Side-chain changes in an antibody against an S4 domain-containing protein

The antibody covers a surface formed mainly by strands of its target, an S4 domain-containing protein from Aneurinibacillus thermoaerophilus. Hydrophobic side chains fill the middle of this surface, with lysines and arginines around them, the end of a helix to one side and the target's tail to another. All structures and outcomes here are computed, with no binding experiment behind them.

The target sequence is: MNILAVLTQTGMCPTHGEARRMVFQGAVKVDKELTNNPDLRLQDGIYEVSVGIKKNCILKICGGQLASFFPRKAGR

The starting antibody variable domains are: VH: EVQLQQSGAELVKPGSSVKISCKTSGDTSTDYSMNWVKQSHGKSLEWIGNIWTYDGDTRYNQKFKGKATLTVDKSSSTAYIQLNSLTSEDSAVYYCARILVIPDSDDLSLKIYWGQGTTLTVSS VL: DIVMTQSPASLSASVGDTVTITCRASEFIARNLTWYQQKQGGSPQLLVYAANKLADAVPSRFSGSGSGTQFSLKINRLQPEDFGTYYCQHFNYNGAAFGGGTKLEIK

This is the structural model for those sequences.
Amino acid sequence: MNILAVLTQTGMCPTHGEARRMVFQGAVKVDKELTNNPDLRLQDGIYEVSVGIKKNCILKICGGQLASFFPRKAGR
Amino acid sequence: EVQLQQSGAELVKPGSSVKISCKTSGDTSTDYSMNWVKQSHGKSLEWIGNIWTYDGDTRYNQKFKGKATLTVDKSSSTAYIQLNSLTSEDSAVYYCARILVIPDSDDLSLKIYWGQGTTLTVSS
Amino acid sequence: DIVMTQSPASLSASVGDTVTITCRASEFIARNLTWYQQKQGGSPQLLVYAANKLADAVPSRFSGSGSGTQFSLKINRLQPEDFGTYYCQHFNYNGAAFGGGTKLEIK
Repeated sequence: MNILAVLTQTGMCPTHGEARRMVFQGAVKVDKELTNNPDLRLQDGIYEVSVGIKKNCILKICGGQLASFFPRKAGR
Repeated sequence: EVQLQQSGAELVKPGSSVKISCKTSGDTSTDYSMNWVKQSHGKSLEWIGNIWTYDGDTRYNQKFKGKATLTVDKSSSTAYIQLNSLTSEDSAVYYCARILVIPDSDDLSLKIYWGQGTTLTVSS
Repeated sequence: DIVMTQSPASLSASVGDTVTITCRASEFIARNLTWYQQKQGGSPQLLVYAANKLADAVPSRFSGSGSGTQFSLKINRLQPEDFGTYYCQHFNYNGAAFGGGTKLEIK
């Protein structure tokens, strides 16, 4: 599943354009590892995805789609 | 065991304000979201908003902006909803609910703890 | 804001029946849908999360299904304790919305 779709479907970014900008700005992390690739595709599995220091979600990808997600704040 | 205890029923006059409390016991976790839900008599549930205990950040249903104010006191493990400018339409049961997400190696588990509800009656 | 449309609004059934309740989201929500049961005089209780996962201690006669915008809750071999009101809900980082509820009355 494409990272921009993840960011928009979770509500962390309002648009694909903002999601793309946040990725290029180095504001997006997947499992606490920064990504600057807006074409990143996540395989099936469980991920922590964050935008900046305060927005994150824990989510599951199944069958190439967002199966579940739950918003959290930094500091857990 | 986690328990949410809400303050008692309120009977108030139109135009007044009320503050309902929700105290968490049985858990030392301080980083969660407290949700507030309205249920008018014989009606569906309405999400009012939530507050993150980490930084006091809030989200409101647009319908309740200006009506409801959510706060938290971390030292007492107590969340509050204040309702202002009360009318008979504000008469309802108000619930607090705490959502807990537990990641496992292969899955995500969800637990939700509910308060017992607080009946608010705004007399005409 | 996302709107959750639930149907039917009320349903009468007998013990032993199979019933299905539906919920539709106004936007794509993947599988991020929860179901609650509320018995008369009680608080809501979690039944199903992530569209199809049973909460702890929920009997296996309950099952959830769906993805995207269309979701269902199925109750097999209806028992007297299943009487009450059922709600669907979606939540994300921006907020939450409940369906209108389904009152299940046992004949």

Residues are numbered sequentially along each chain, not by an antibody scheme. Antibody residues are marked heavy-chain or light-chain, and all others belong to the target. Each variant is compared with the parent sequence, the best design so far, and replaces it only by scoring above it.

We begin by changing heavy-chain aspartate 55 to tryptophan. The aspartate, in CDR-H2, forms a salt bridge with the target's Lys73. The result is a predicted loss, and the variant has no reliable placement on the target. Giving up a charge pair may be the cost, but there are no new contacts to check this against.

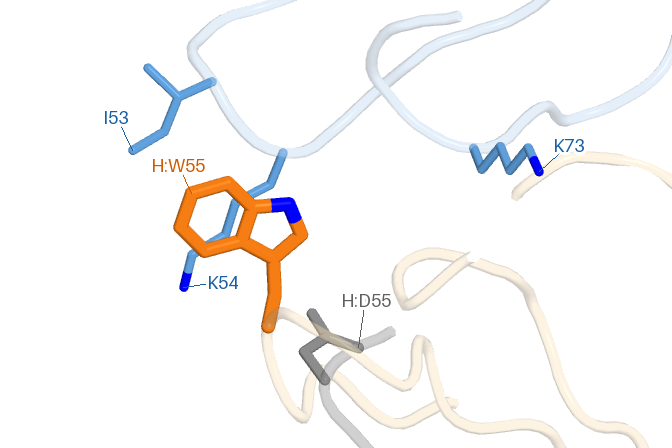
Heavy-chain aspartate 55 to tryptophan near the target's Ile53, Lys54 and Lys73, with the old side chain gray, the new one orange and target residues blue. These views use one predicted model apiece and draw its polar contacts as dashes; the description keeps to bonds found in a majority of the models.

In the same loop, heavy-chain Trp52 lies against the target's Pro71, Arg72 and Lys73. Changing tryptophan 52 to phenylalanine is expected to hurt badly, and leaves the binding position uncertain. Phenylalanine is still aromatic, but its smaller ring probably covers too little of the proline and the long basic side chains.

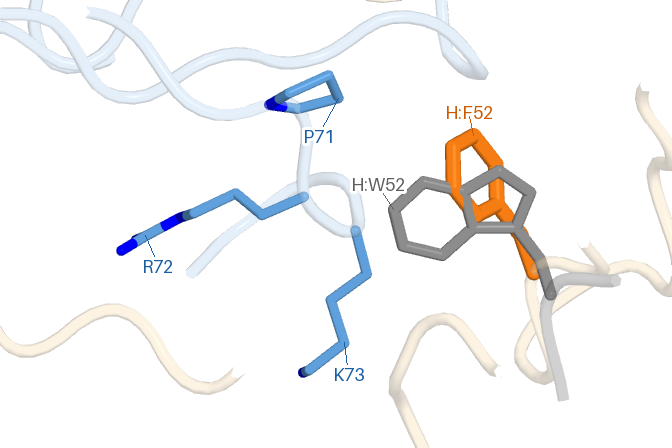
Heavy-chain tryptophan 52 to phenylalanine, with the target's Pro71, Arg72 and Lys73.

The next variant combines heavy-chain leucine 110 to valine with light-chain tyrosine 93 to glycine and asparagine 94 to serine. In the target, the leucine touches Phe70, the tyrosine meets Lys55, Pro71 and Lys73, and the asparagine hydrogen-bonds to the Gly11 backbone. It scores far below the parent sequence and does not dock convincingly. Every replacement is smaller, so lost packing is plausible, though no one change can be blamed.

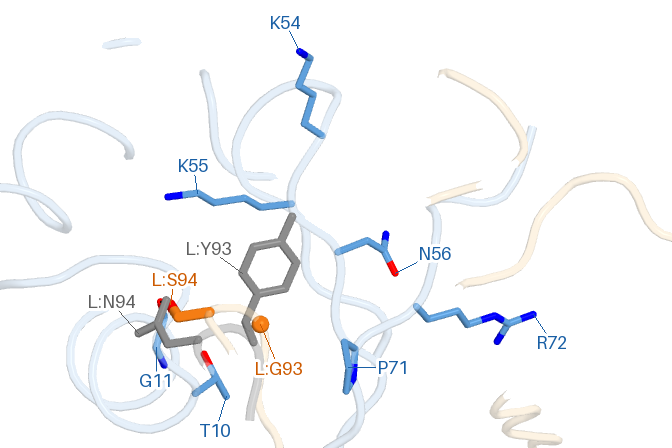
Light-chain tyrosine 93 to glycine and asparagine 94 to serine, near the target's Gly11, Lys55 and Pro71.

Heavy-chain aspartate 31 to serine and leucine 110 to proline are tried with light-chain asparagine 32 to serine. The original residues respectively graze the target's Gly75 and Arg76, contact Phe70 and rest on Phe69. A large loss is predicted, with no dependable model of the complex. Proline may distort CDR-H3 by restricting its backbone, but either serine could contribute.

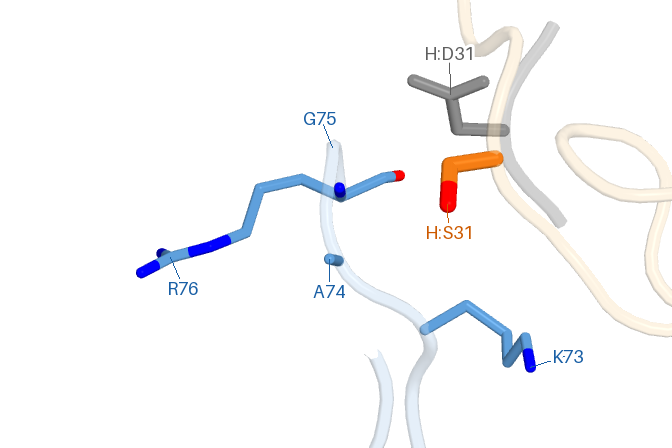
Heavy-chain aspartate 31 to serine, overlaid on the parent's pose beside target residues Lys73 to Arg76.

Heavy-chain Leu108, in CDR-H3, nestles among the target's Ile46, Ile58, Leu59 and Phe70, while light-chain Phe28 and Ala30 touch its Gln9 and Leu66. We change leucine 108 to arginine, phenylalanine 28 to tryptophan and alanine 30 to phenylalanine. Together they are expected to hurt severely, and no clear binding mode emerges. Burying a charge among hydrophobic groups is a likely penalty, although the larger rings may also crowd the interface.

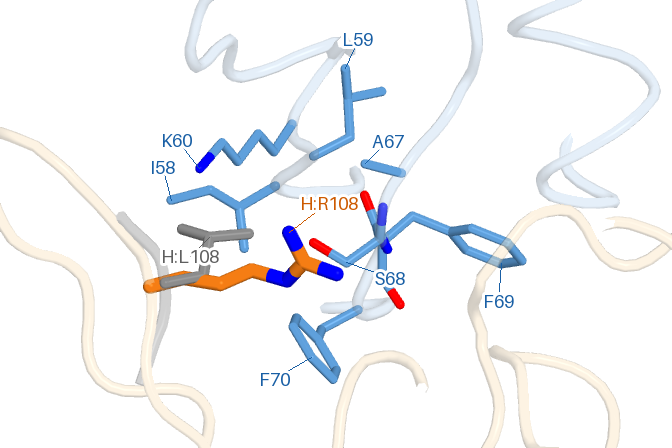
Heavy-chain leucine 108 to arginine, overlaid on the parent's pose near the target's Ile58, Leu59, Lys60 and Phe70.

Another variant joins heavy-chain leucine 110 to asparagine with light-chain phenylalanine 91 to tyrosine and asparagine 92 to glutamate. The leucine and phenylalanine share the target's Phe70, the phenylalanine also reaches Pro71, and the asparagine meets Phe69. This variant falls far below the parent sequence, and its placement is unresolved. All three changes add polarity or charge beside a nonpolar stretch, which may suit it poorly.

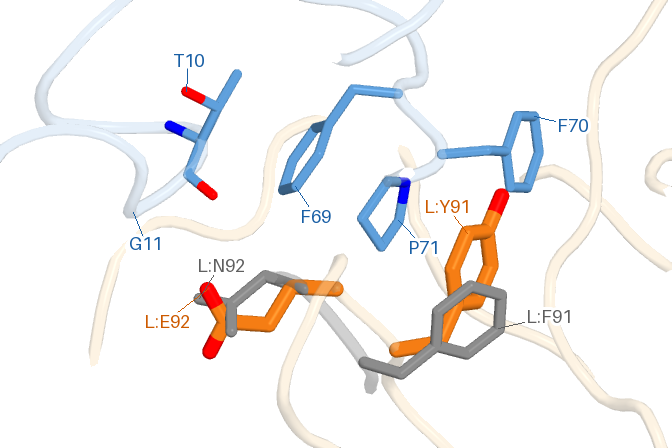
Light-chain phenylalanine 91 to tyrosine and asparagine 92 to glutamate, overlaid on the parent's pose near the target's Phe69, Phe70 and Pro71.

Heavy-chain tryptophan 52 to phenylalanine returns, with heavy-chain leucine 110 to glycine and light-chain arginine 31 to tyrosine. The old side chains contact the target at Pro71 through Lys73, at Phe70 and at Ala67, respectively. The prediction is a large loss, without a trustworthy docking. The phenylalanine change did as much alone, so this says little about its companions.

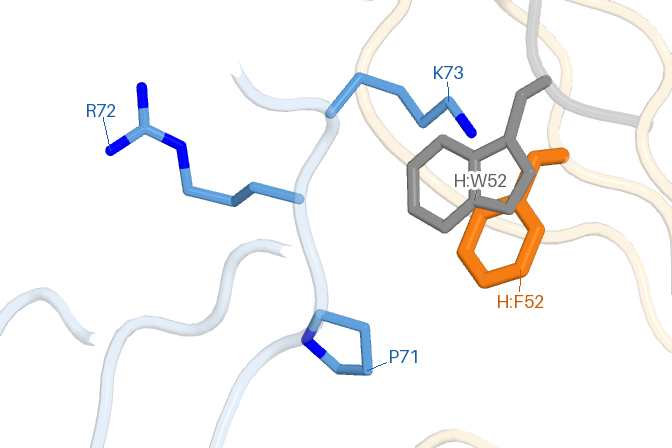
Heavy-chain tryptophan 52 to phenylalanine, beside the target's Pro71, Arg72 and Lys73.

Next, heavy-chain aspartate 55 to tryptophan and serine 105 to lysine accompany light-chain tyrosine 93 to tryptophan. The aspartate pairs with the target's Lys73, the serine brushes Ile46, and the tyrosine spans Lys55, Pro71 and Lys73. The combination brings a predicted gain and becomes the parent sequence.

Light-chain Trp93 spreads over the target's Gly11, Met12, Lys54, Lys55, Asn56 and Pro71, and its backbone hydrogen-bonds to that of Thr10. Heavy-chain Trp55 packs against Lys73 and Arg76 and hydrogen-bonds to the backbone of Lys73 and Ala74, while heavy-chain Lys105 only skims Ile46. Since Trp55 alone was a predicted loss, the broad reach of Trp93 is an appealing explanation, but this variant does not isolate it.

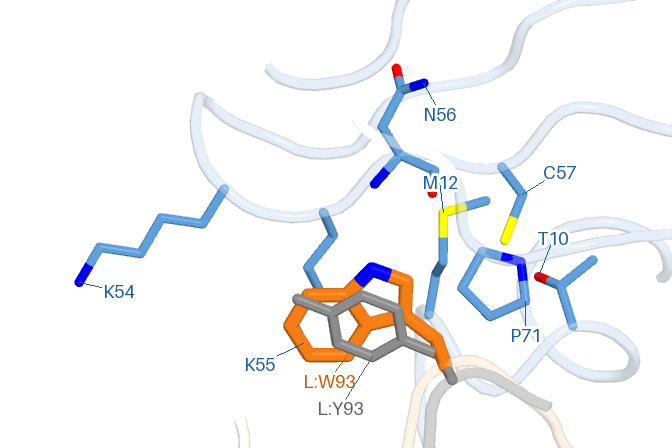
Light-chain tyrosine 93 to tryptophan, among the target's Thr10, Met12, Lys55, Asn56 and Pro71.

Light-chain arginine 31 to tyrosine is now tested alone, at the CDR-L1 position that touches the target's Ala67. It scores far below the new parent sequence. Tyrosine still meets Ala67, so the local contacts do not explain the drop. Farther away, heavy-chain Trp52 leaves Pro71 and heavy-chain Asp31 trades Ala74 and Gly75 for a salt bridge with Arg76, suggesting a shift across the interface.

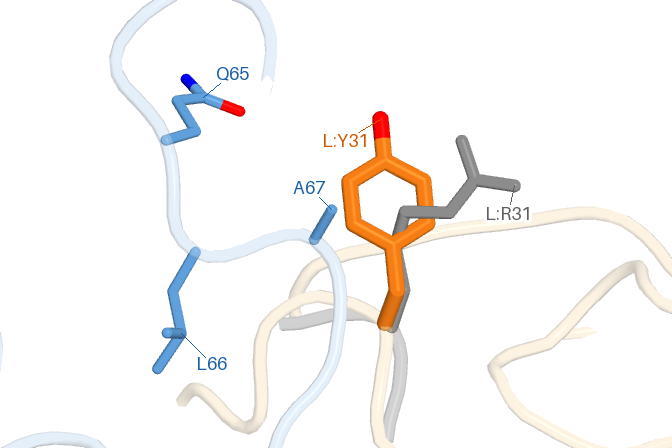
Light-chain arginine 31 to tyrosine, with the target's Gln65, Leu66 and Ala67.

Heavy-chain Ile99, at the base of CDR-H3, has no consistent contact with the target. Changing isoleucine 99 to threonine is expected to help, and is carried forward. Threonine makes no regular contact either. The smaller, more polar side chain might let the loop settle differently, but the contacts offer no explanation.

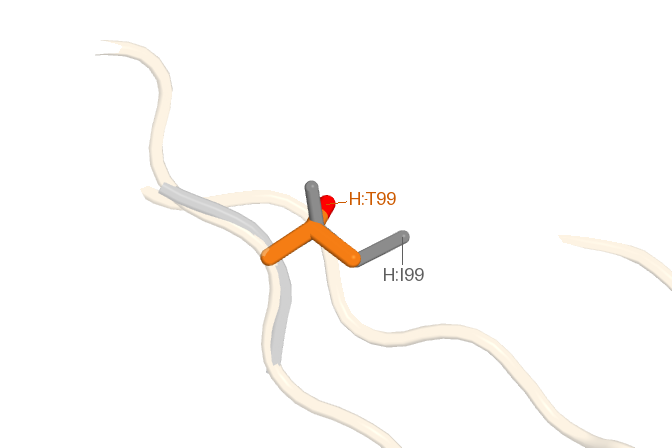
Heavy-chain isoleucine 99 to threonine, with no target residue near enough to draw.

Heavy-chain aspartate 106 to serine is then combined with light-chain arginine 31 to tyrosine and asparagine 94 to serine. These positions make a backbone hydrogen bond to the target's Lys60, touch Ala67 and hydrogen-bond to the Gly11 backbone, respectively. A predicted loss follows. The Lys60 and Ala67 contacts survive, but light-chain Ser94 only grazes Gly11, perhaps because it is too short. The tyrosine, already unfavorable alone, is also a suspect.

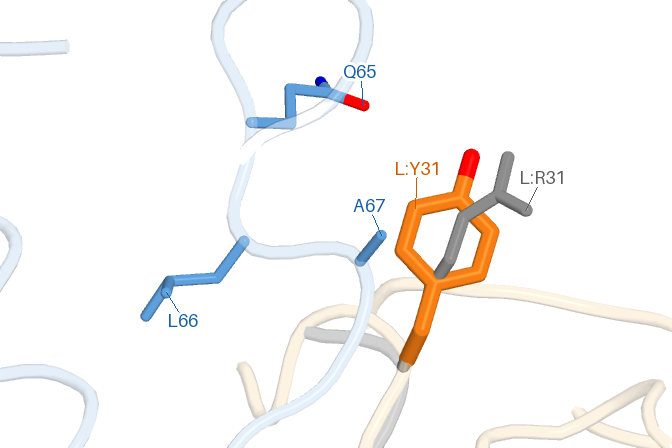
Light-chain arginine 31 to tyrosine, next to target residues Gln65 to Ala67.

We next change light-chain tryptophan 93 to phenylalanine, at the CDR-L3 position that bridges the target's Thr10 to Met12, Lys54 to Asn56, Pro71 and Lys73. This scores far below the parent sequence. Phenylalanine still packs widely, even reaching Cys57 and Phe69, but the backbone hydrogen bond with Thr10 disappears. Light-chain Asn94 also loses its bond to Gly11, and light-chain Asn92 leaves Phe69. The larger tryptophan ring probably holds the loop where these interactions can form.

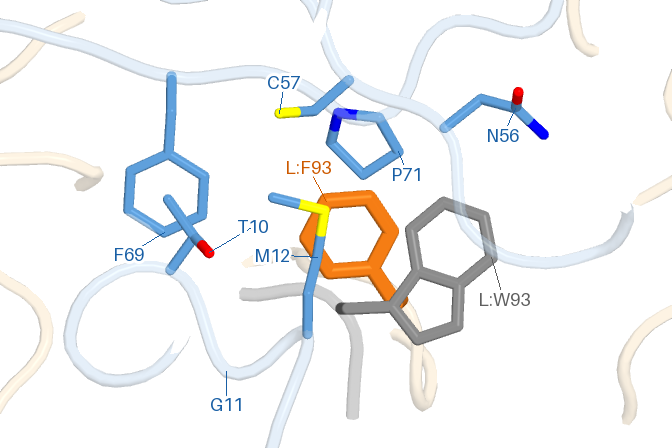
Light-chain tryptophan 93 to phenylalanine, near the target's Thr10, Met12, Asn56, Phe69 and Pro71.

Heavy-chain valine 101 to glutamate is paired with light-chain phenylalanine 28 to methionine. The valine contacts the target's Ile58, Phe70 and Arg72, with a backbone hydrogen bond to the arginine, and the phenylalanine rests on Gln9. The pair is expected to hurt greatly. Glutamate keeps only Phe70 and forms no salt bridge with Arg72, while methionine has no lasting contact. Lost packing at either site could be responsible.

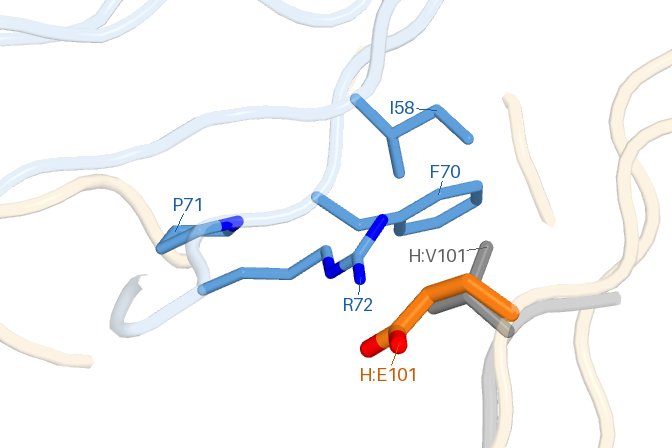
Heavy-chain valine 101 to glutamate, with the target's Ile58, Phe70, Pro71 and Arg72.

Light-chain phenylalanine 91 to glutamate replaces a ring that lies against the target's Phe70 and Pro71. The variant scores above the parent sequence and takes its place. Glutamate retains only Pro71, light-chain Asn32 gains a hydrogen bond to the Phe69 backbone, and heavy-chain Val101 loses its hold on Arg72. Removing the ring may let the light chain sit better, and a negative charge may suit this basic target. No new salt bridge appears, however, so the contacts explain the result only partly.

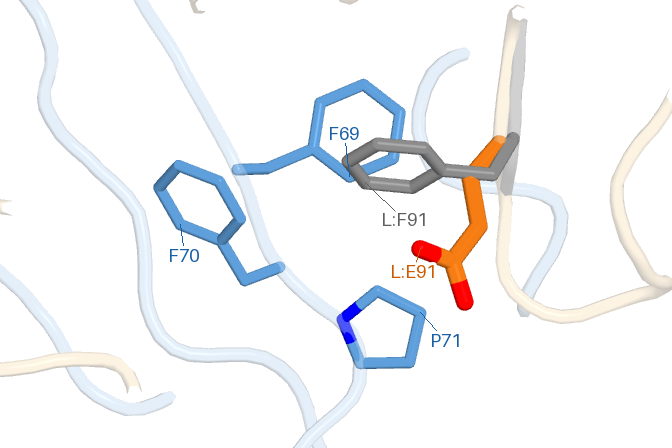
Light-chain phenylalanine 91 to glutamate, beside the target's Phe69, Phe70 and Pro71.

A further variant takes heavy-chain leucine 110 to phenylalanine, with light-chain arginine 31 to threonine and asparagine 92 to serine. The original residues touch the target's Phe70, Ala67 and Phe69, in that order. The outcome is a predicted loss. Each replacement keeps its partner, and the threonine hydrogen-bonds to the Ala67 backbone, so the contacts reveal no clear cause.

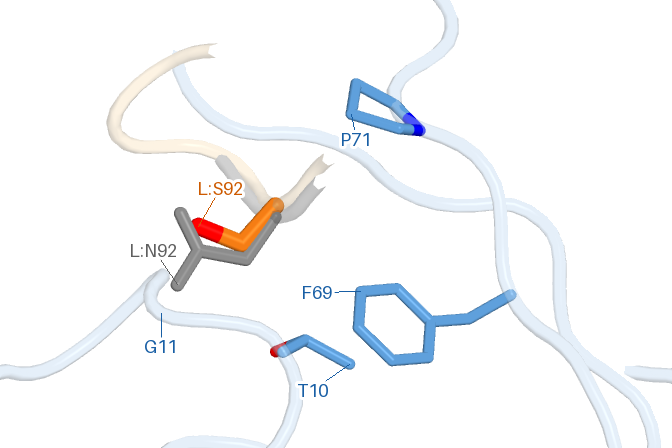
Light-chain asparagine 92 to serine, near the target's Thr10, Gly11, Phe69 and Pro71.

Light-chain Asn32 both packs against the target's Phe69 and hydrogen-bonds to its backbone. Changing asparagine 32 to tryptophan gives a large predicted loss. The ring touches Gln9, Thr10, Leu66, Ser68 and Phe69, but the hydrogen bond goes, as does the one from light-chain Asn94 to Gly11. The added bulk probably wedges the neighboring loop out of position, so wider contact need not mean a better fit.

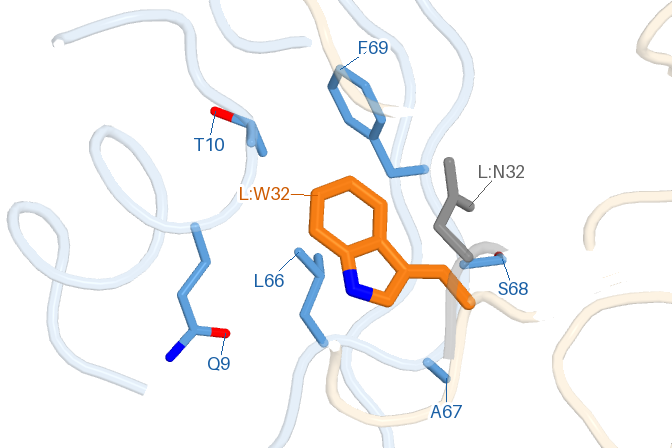
Light-chain asparagine 32 to tryptophan, among the target's Gln9, Thr10, Leu66, Ser68 and Phe69.

We then change heavy-chain tryptophan 55 to aspartate, its starting identity, along with heavy-chain aspartate 106 to serine. The tryptophan lies along the target's Lys73, Gly75 and Arg76 and hydrogen-bonds to the Ala74 backbone, and the aspartate makes a backbone bond to Lys60. The pair is expected to help and is kept.

Heavy-chain Asp55 restores the salt bridge with Lys73, and heavy-chain Ser106 preserves the Lys60 bond, which needs no particular side chain. Heavy-chain Tyr54 gains packing on Lys73 and Ala74, and heavy-chain Val101 regains its backbone bond to Arg72. A preference for the charge pair would agree with the very first variant, although the serine may share the credit.

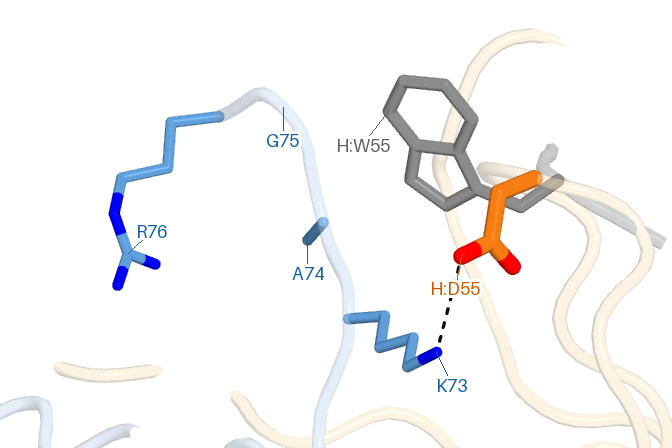
Heavy-chain tryptophan 55 to aspartate, with the target's Lys73, Ala74, Gly75 and Arg76.

This variant is the best overall, scoring far above the starting antibody with a confidently modelled interface. It carries heavy-chain isoleucine 99 to threonine, serine 105 to lysine and aspartate 106 to serine, plus light-chain phenylalanine 91 to glutamate and tyrosine 93 to tryptophan.

Its sequence is: VH: EVQLQQSGAELVKPGSSVKISCKTSGDTSTDYSMNWVKQSHGKSLEWIGNIWTYDGDTRYNQKFKGKATLTVDKSSSTAYIQLNSLTSEDSAVYYCARTLVIPDKSDLSLKIYWGQGTTLTVSS VL: DIVMTQSPASLSASVGDTVTITCRASEFIARNLTWYQQKQGGSPQLLVYAANKLADAVPSRFSGSGSGTQFSLKINRLQPEDFGTYYCQHENWNGAAFGGGTKLEIK

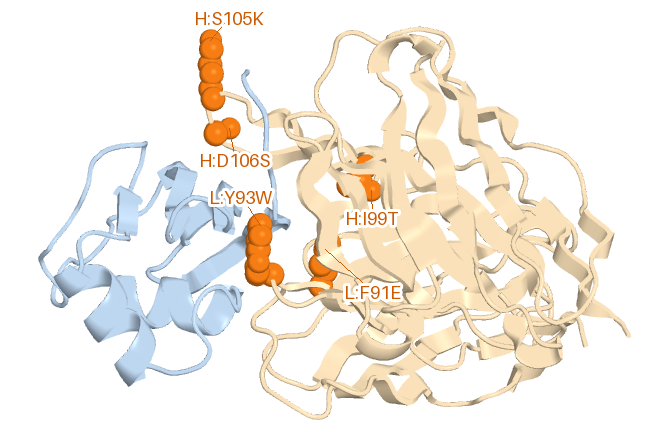
The whole final complex, with the target pale blue, the antibody pale orange and side chains that differ from the start as orange spheres.

For this target, the predictions favor a hydrophobic center, with heavy-chain Val101, Leu108 and Leu110 around the target's Phe70, although these positions were only changed alongside others. They favor tryptophan over phenylalanine at heavy-chain 52 and light-chain 93, both against Pro71. At the rim, they favor heavy-chain Asp55 and Asp57 paired with Lys73, and heavy-chain Asp107 with Lys60, though only Asp55 was varied. Light-chain Asn32 and Asn94 supply compact polar groups for the target's backbone, and light-chain Glu91 and heavy-chain Thr99 are preferred to the hydrophobic residues they replace.

The changes to avoid, on these predictions, are shrinking either tryptophan, putting tyrosine in place of light-chain Arg31 and crowding light-chain 32 with a large ring. Less certainly, the predictions also argue against adding charge at heavy-chain 101 or 108, or giving up the leucine at heavy-chain 110.